Mutations in a minibinder against a halobacterial SWIM-type domain protein

The target was a SWIM-type domain-containing protein from Halobacteria.

Target sequence: MAITQSTDVQDDVDGRDRRALREPMVVVQAAPQLYVVYSGEFDRYRVDLEYPPSCECDDWHYRQPDGGCKHARRVLFTIGRREIPDVAGIDPTLPAQRKRMDE

Starting binder sequence: NPEEEEEAAAAENMSPEEFERELAELLELIDTMDYRNEPELAELARNARYLLPHADDPRVRRALRMVRRYFRRAARERLAAQ

This is the structural model for those sequences.
Amino acid sequence: MAITQSTDVQDDVDGRDRRALREPMVVVQAAPQLYVVYSGEFDRYRVDLEYPPSCECDDWHYRQPDGGCKHARRVLFTIGRREIPDVAGIDPTLPAQRKRMDE
Amino acid sequence: NPEEEEEAAAAENMSPEEFERELAELLELIDTMDYRNEPELAELARNARYLLPHADDPRVRRALRMVRRYFRRAARERLAAQ
């Protein structure tokens, strides 16, 4: 499939997607639809994919953004349910964990 | 995240000897932790082991340092509960 007009689509990438792709996070599965995102020094957030996705973070609690908070988006990128866009600066832990999921 | 970028830069400057010591500690914590009723921690341990072959990348080393901090915290909390 050919890449169309925009030479760099970073301006079109949702800010929460950009943060989900670039920020240091480690994702683990705690149960079939339950994930935990480890970020920063002591932040840990449960992400529940059952029904509409939800997260323990303040962004989800107060804003419930369409498409999820950055943590829910990071989970979806990691497990292969959300397509990774062609952008610079992706946290290399993300593709490493995604490769594990593909194997 | 200036603080997280600063930590990433510090991890990128870590000597091979420092990283090897931290990695040995992480693996010891992983090997000695009790995972009964701790499925999340068990999965974190499995992911840490999967990331090891990628540790020549400084940002993966940063992720392993973060995991080490969580295992150190888990070990302390277990001792404090006794």

All structures and effects described here were computed from models of the interface, and none was measured.

The first binder mutant, p.Glu40Tyr, had a much lower predicted affinity than the starting sequence. From helix 3, Glu40 had rested against the target's Val36, hydrogen-bonded to Tyr38 and formed a salt bridge with Arg44. Tyrosine touched target Ala30 and Val36 but made neither polar interaction, and its nonpolar surface was apparently poor compensation.

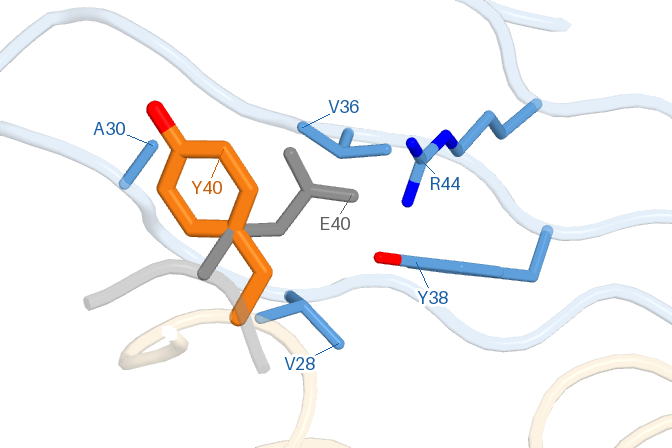
p.Glu40Tyr, with the old side chain in gray, the new one in orange, and target residues including Val36, Tyr38 and Arg44 in blue. Dashes in these pictures mark polar contacts in a single prediction; the text counts only contacts that most of the models share.

With p.Asn1Glu + p.Leu44Glu, predicted affinity was far lower, and the binder could not be placed reliably. Its terminal Asn1 had made no lasting contact, whereas Leu44 in helix 3 had sat against target Val28 and Tyr38. A charge on that hydrophobic patch was the likelier problem, though neither mutation was tested alone.

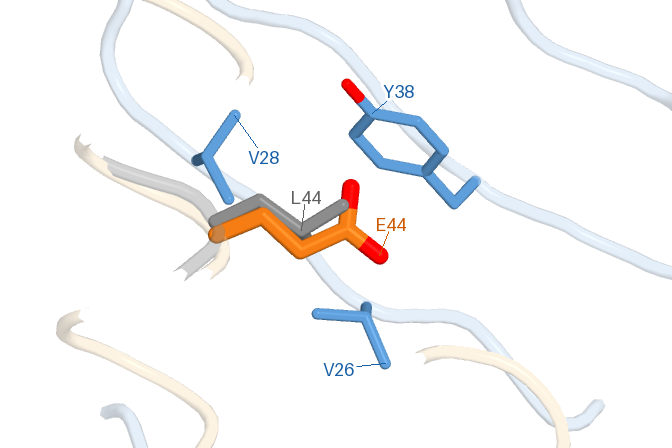
p.Leu44Glu superimposed on the parent pose, near target Val26, Val28 and Tyr38.

The mutation p.Asn47Tyr also sent predicted affinity much lower. Asn47, in helix 3, had hydrogen-bonded to target Gln97. The mutant had no well-defined binding mode, perhaps because the ring was too large for a site that held a small amide.

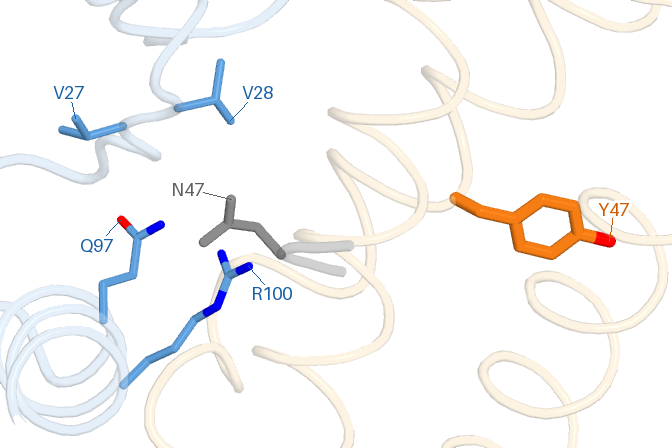
p.Asn47Tyr overlaid on the parent pose, beside target Val28, Gln97 and Arg100.

Predicted affinity was essentially unchanged by p.Glu4Asp + p.Arg46Met, and neither mutation was kept. Position 4, in helix 1, had no stable target contact either way. In helix 3, methionine lay against target Arg100 and removed a close approach of two positive charges, which suggested that this repulsion had cost little.

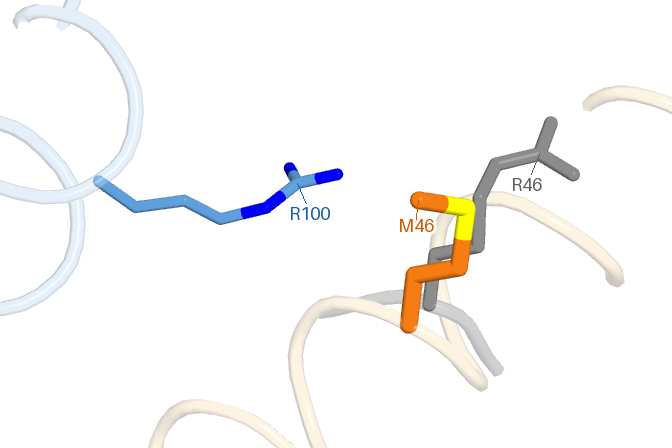
p.Arg46Met next to target Arg100.

The p.Leu44Gln + p.Tyr50Arg mutant came out far lower in predicted affinity, with no dependable pose. Glutamine put a polar group where leucine had covered target Val28 and Tyr38. Further along helix 3, arginine put a positive charge where tyrosine had leaned on target Ala96 and Arg100. Either could have been responsible.

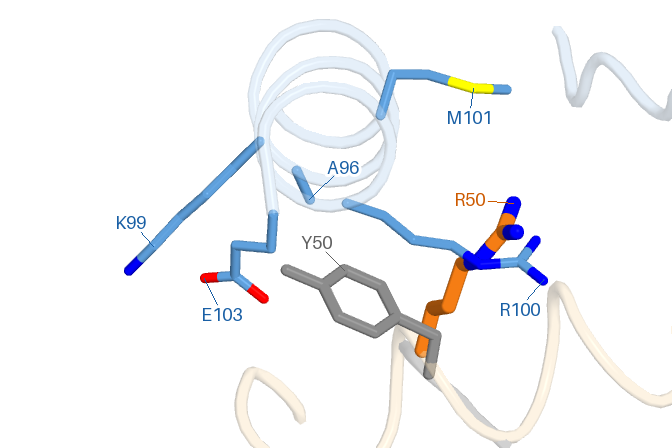
p.Tyr50Arg placed on the parent pose, near target Ala96, Lys99 and Arg100.

For p.Tyr70Trp, predicted affinity was much higher, and this mutant became the parent sequence. Tyr70, in helix 4, had touched only Tyr38 of the target, while tryptophan reached Phe42 and Arg44 as well. The broader indole probably covered this surface more completely, outweighing the loss of a salt bridge between binder Glu43 and target Arg100.

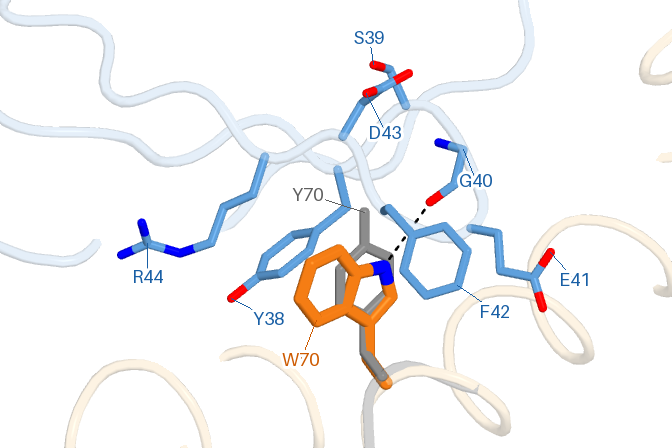
p.Tyr70Trp among target Tyr38, Phe42 and Arg44.

On the new parent, p.Met66Ile left predicted affinity about the same and was not adopted. This helix 4 residue stayed on target Tyr38 but exchanged Val26 and Ser39 for Gly40. Binder Glu43 regained its salt bridge while helix 3 lost some packing, so the changes may have cancelled.

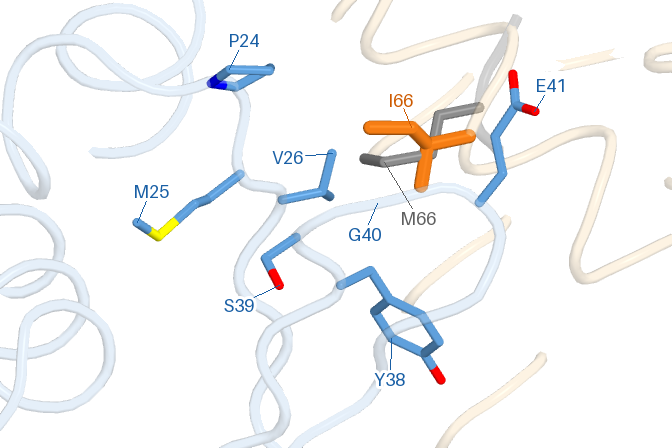
p.Met66Ile with target Val26, Tyr38, Ser39 and Gly40.

The charge reversal p.Glu40Lys gave a far lower predicted affinity, and no convincing complex emerged. Lysine would have faced target Arg44 with a like charge. Together with the tyrosine mutant, this pointed to a need for the carboxylate.

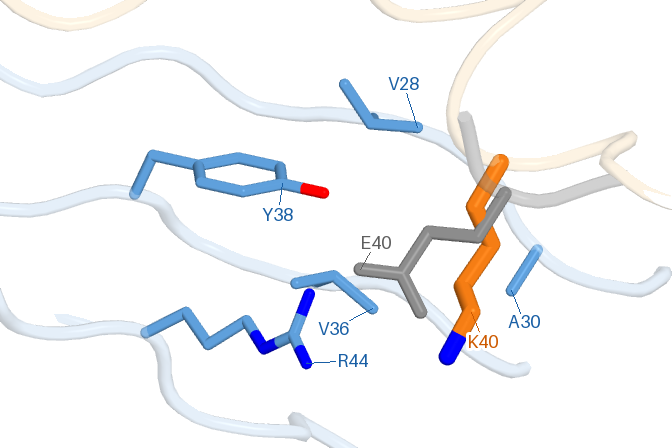
p.Glu40Lys superimposed on the parent pose, by target Val36, Tyr38 and Arg44.

Predicted affinity was higher with p.Glu43Asn + p.Met66Ile, and both mutations joined Trp70 in the parent sequence. In helix 3, Glu43 had lain against target Val28, whereas the shorter asparagine hydrogen-bonded to the backbone of target Gln29. Ile66 again met target Tyr38 and Gly40, and binder Val67 picked up target Val26. Since isoleucine alone had been neutral, the gain probably came from Asn43, by itself or in combination with Ile66.

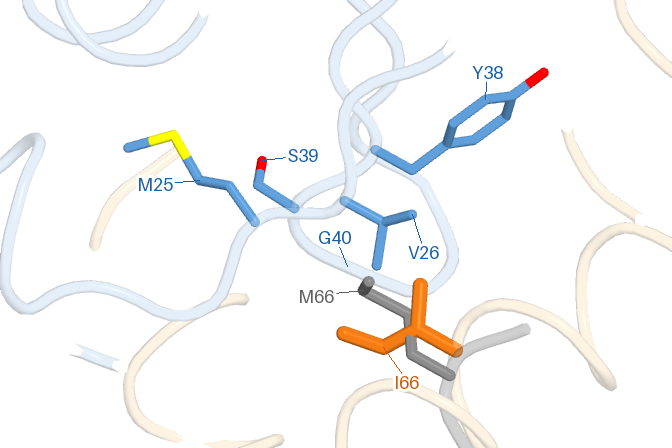
p.Met66Ile in the double mutant, with target Val26, Tyr38 and Gly40.

Against this parent, p.Arg59Asn + p.Ala63Lys had a much lower predicted affinity. Arg59, in helix 4, had hydrogen-bonded to the target backbone at Gly89 and Ile90 and rested on Pro92, but asparagine only grazed the surface. A turn along, Ala63 had touched target Thr93. Lysine hydrogen-bonded to that threonine and formed a salt bridge with target Asp91, yet also approached the target's positive Arg74. Binder Asp57 and Val60 lost target Pro92, so the new bonds seemed to come at the expense of the surrounding fit.

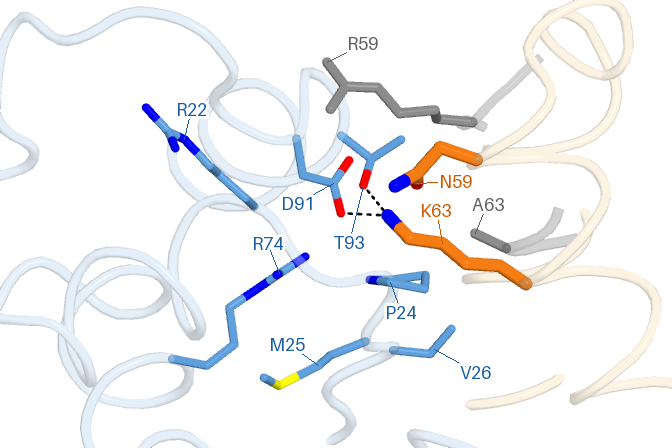
p.Arg59Asn + p.Ala63Lys near target Pro24, Arg74, Asp91 and Thr93.

With p.Asn47Asp, predicted affinity was lower. Aspartate kept the hydrogen bond to target Gln97 and added a salt bridge to Arg100, so its own contacts did not explain the result. Elsewhere, binder Arg46 came near that same arginine and binder Val67 left target Val26, either of which may have contributed.

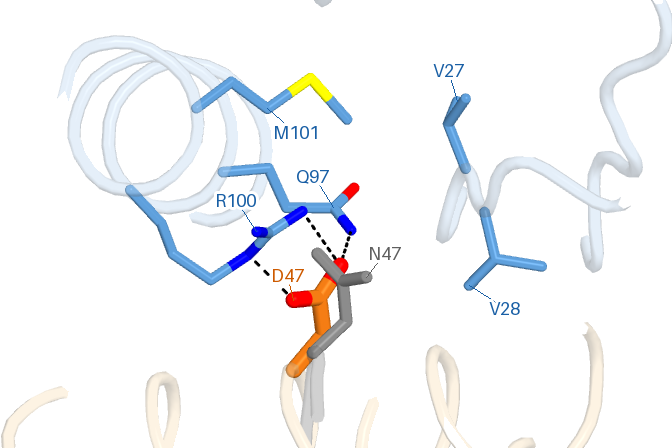
p.Asn47Asp beside target Gln97 and Arg100.

The pair p.Glu28Arg + p.Arg59Asn made predicted affinity far lower. Position 28, in helix 2, had no persistent contact before or after. Asn59 still touched target Pro92 but lacked the backbone hydrogen bonds to Gly89 and Ile90, making it the stronger suspect.

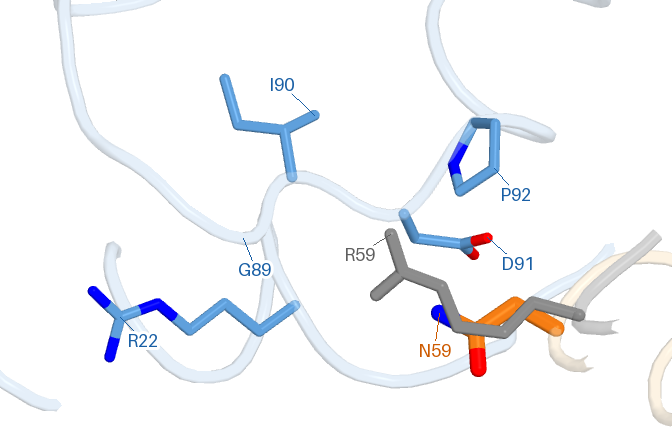
p.Arg59Asn in the double mutant, by target Gly89, Ile90 and Pro92.

On its own, p.Ala63Lys gave a much lower predicted affinity. The binder shifted, lysine found no stable partner, and contacts with target Pro92, Thr93 and Ala96 were lost. The space that alanine had occupied seemed unable to take a long, charged side chain without disturbing its neighbours.

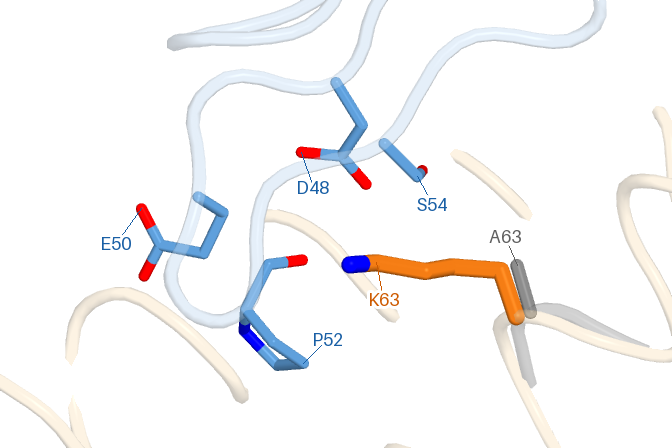
p.Ala63Lys with the parent binder overlaid on the mutant pose, near target Asp48, Glu50, Pro52 and Ser54.

In the p.Glu40Gln + p.Ile66Gln mutant, predicted affinity was far lower and the binding mode uncertain. One glutamine removed the charge that had paired with target Arg44, and the other made the contact with target Tyr38 and Gly40 polar. Their contributions could not be separated.

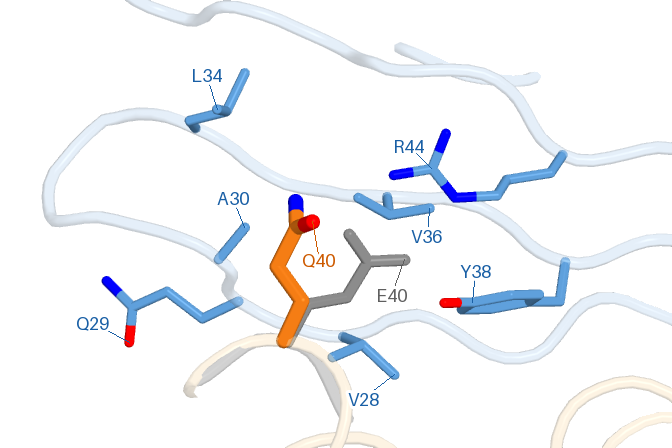
p.Glu40Gln placed on the parent pose, with target Val36, Tyr38 and Arg44.

A much lower predicted affinity followed p.Arg69Gln. From helix 4, Arg69 had lain along target Glu41 and formed a salt bridge with it. With neutral glutamine the binder had no reliable placement, suggesting that the ion pair helped to position the helix.

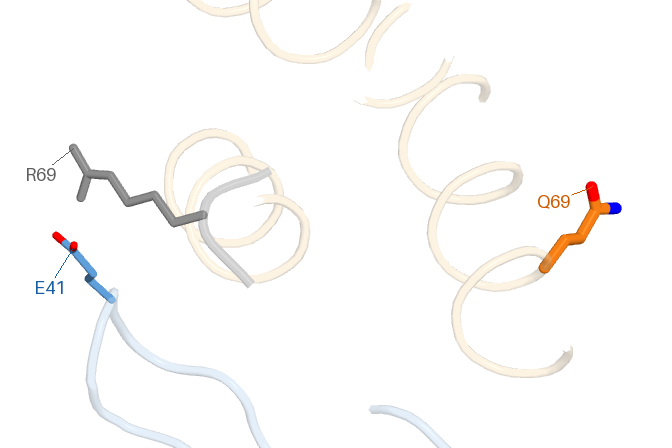
p.Arg69Gln overlaid on the parent pose, opposite target Glu41.

The single mutant p.Arg59Asn was far lower in predicted affinity. Asparagine hydrogen-bonded to the backbone of target Arg22 but gave up Gly89, Ile90 and Pro92. This mutation was therefore sufficient for a large loss, probably because holding that target loop took arginine's reach and multiple hydrogen-bond donors.

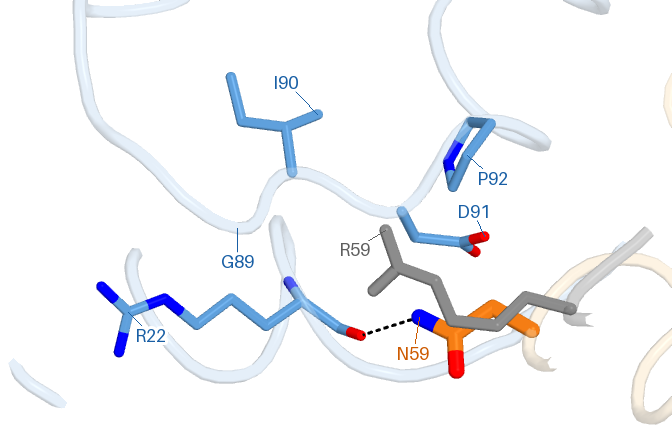
p.Arg59Asn with target Arg22, Gly89, Ile90 and Pro92.

Predicted affinity was also much lower for p.Leu44Phe. Like leucine, the ring contacted target Val28 and Tyr38, but the nearby salt bridge from binder Glu40 to target Arg44 disappeared. Hydrophobicity alone was apparently not enough, and the extra bulk may have displaced that ion pair.

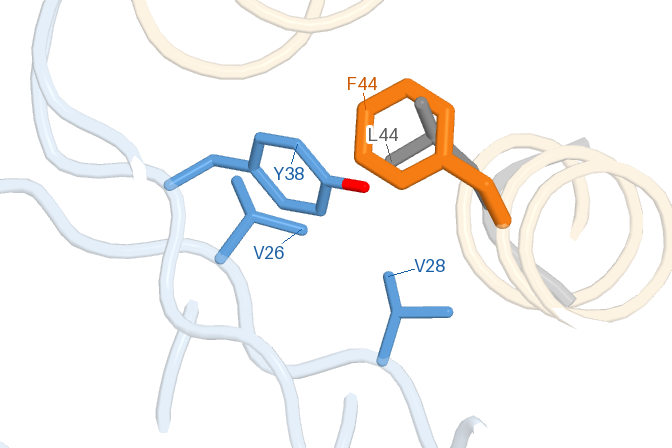
p.Leu44Phe against target Val26, Val28 and Tyr38.

The combination p.Leu51His + p.Arg62Val yielded a far lower predicted affinity. Position 51 in helix 3 still met target Thr93, and position 62 in helix 4 still met target Pro24, so the direct contacts offered no explanation. Binder His54, Asp57 and Ala63 lost their packing on the target helix spanning Pro92 to Ala96, but this could not be assigned to either mutation.

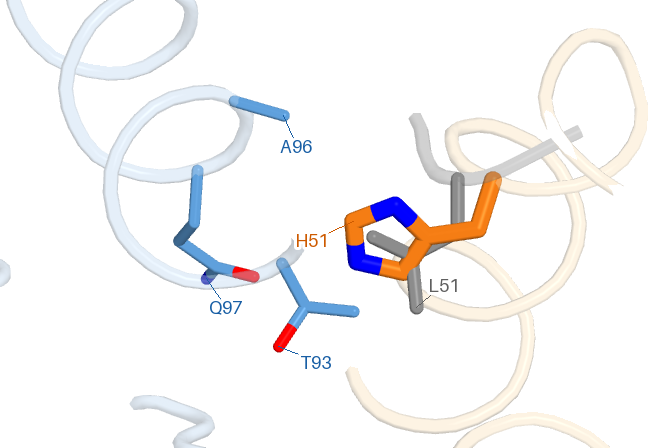
p.Leu51His near target Thr93, Ala96 and Gln97.

The best design overall was p.Glu43Asn + p.Met66Ile + p.Tyr70Trp, which had a confidently modelled interface and a much higher predicted affinity than the start.

Final binder sequence: NPEEEEEAAAAENMSPEEFERELAELLELIDTMDYRNEPELANLARNARYLLPHADDPRVRRALRIVRRWFRRAARERLAAQ

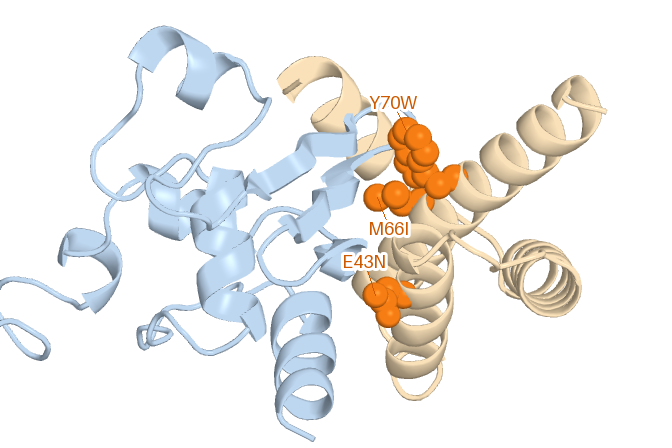
The final complex, with the target in pale blue, the binder in pale orange, and binder Asn43, Ile66 and Trp70 as orange spheres.

The predictions favored a binder whose helices 3 and 4 covered the target strands around Tyr38 with well-fitted hydrophobic side chains. That meant a broad aromatic at binder position 70, where the final tryptophan also hydrogen-bonded to the backbone of target Gly40 and Glu41, along with leucine at 44 and isoleucine or methionine at 66. Around this patch they favored specific polar pairings: binder Glu40 with target Tyr38 and Arg44, binder Arg69 with target Glu41, and binder Arg59 with the target backbone at Gly89 and Ile90. Small neutral amides suited binder positions 47 and, alongside Ile66, 43, while alanine suited 63.

The binder changes to avoid, by these predictions, were removing the charge at 40 or 69, shortening Arg59, putting a ring at 44 or 47, and introducing aspartate at 47 or lysine at 63. Polar residues at 44 were probably unfavorable too, though they appeared only in double mutants. A new salt bridge was no guarantee of higher predicted affinity when existing packing was lost with it.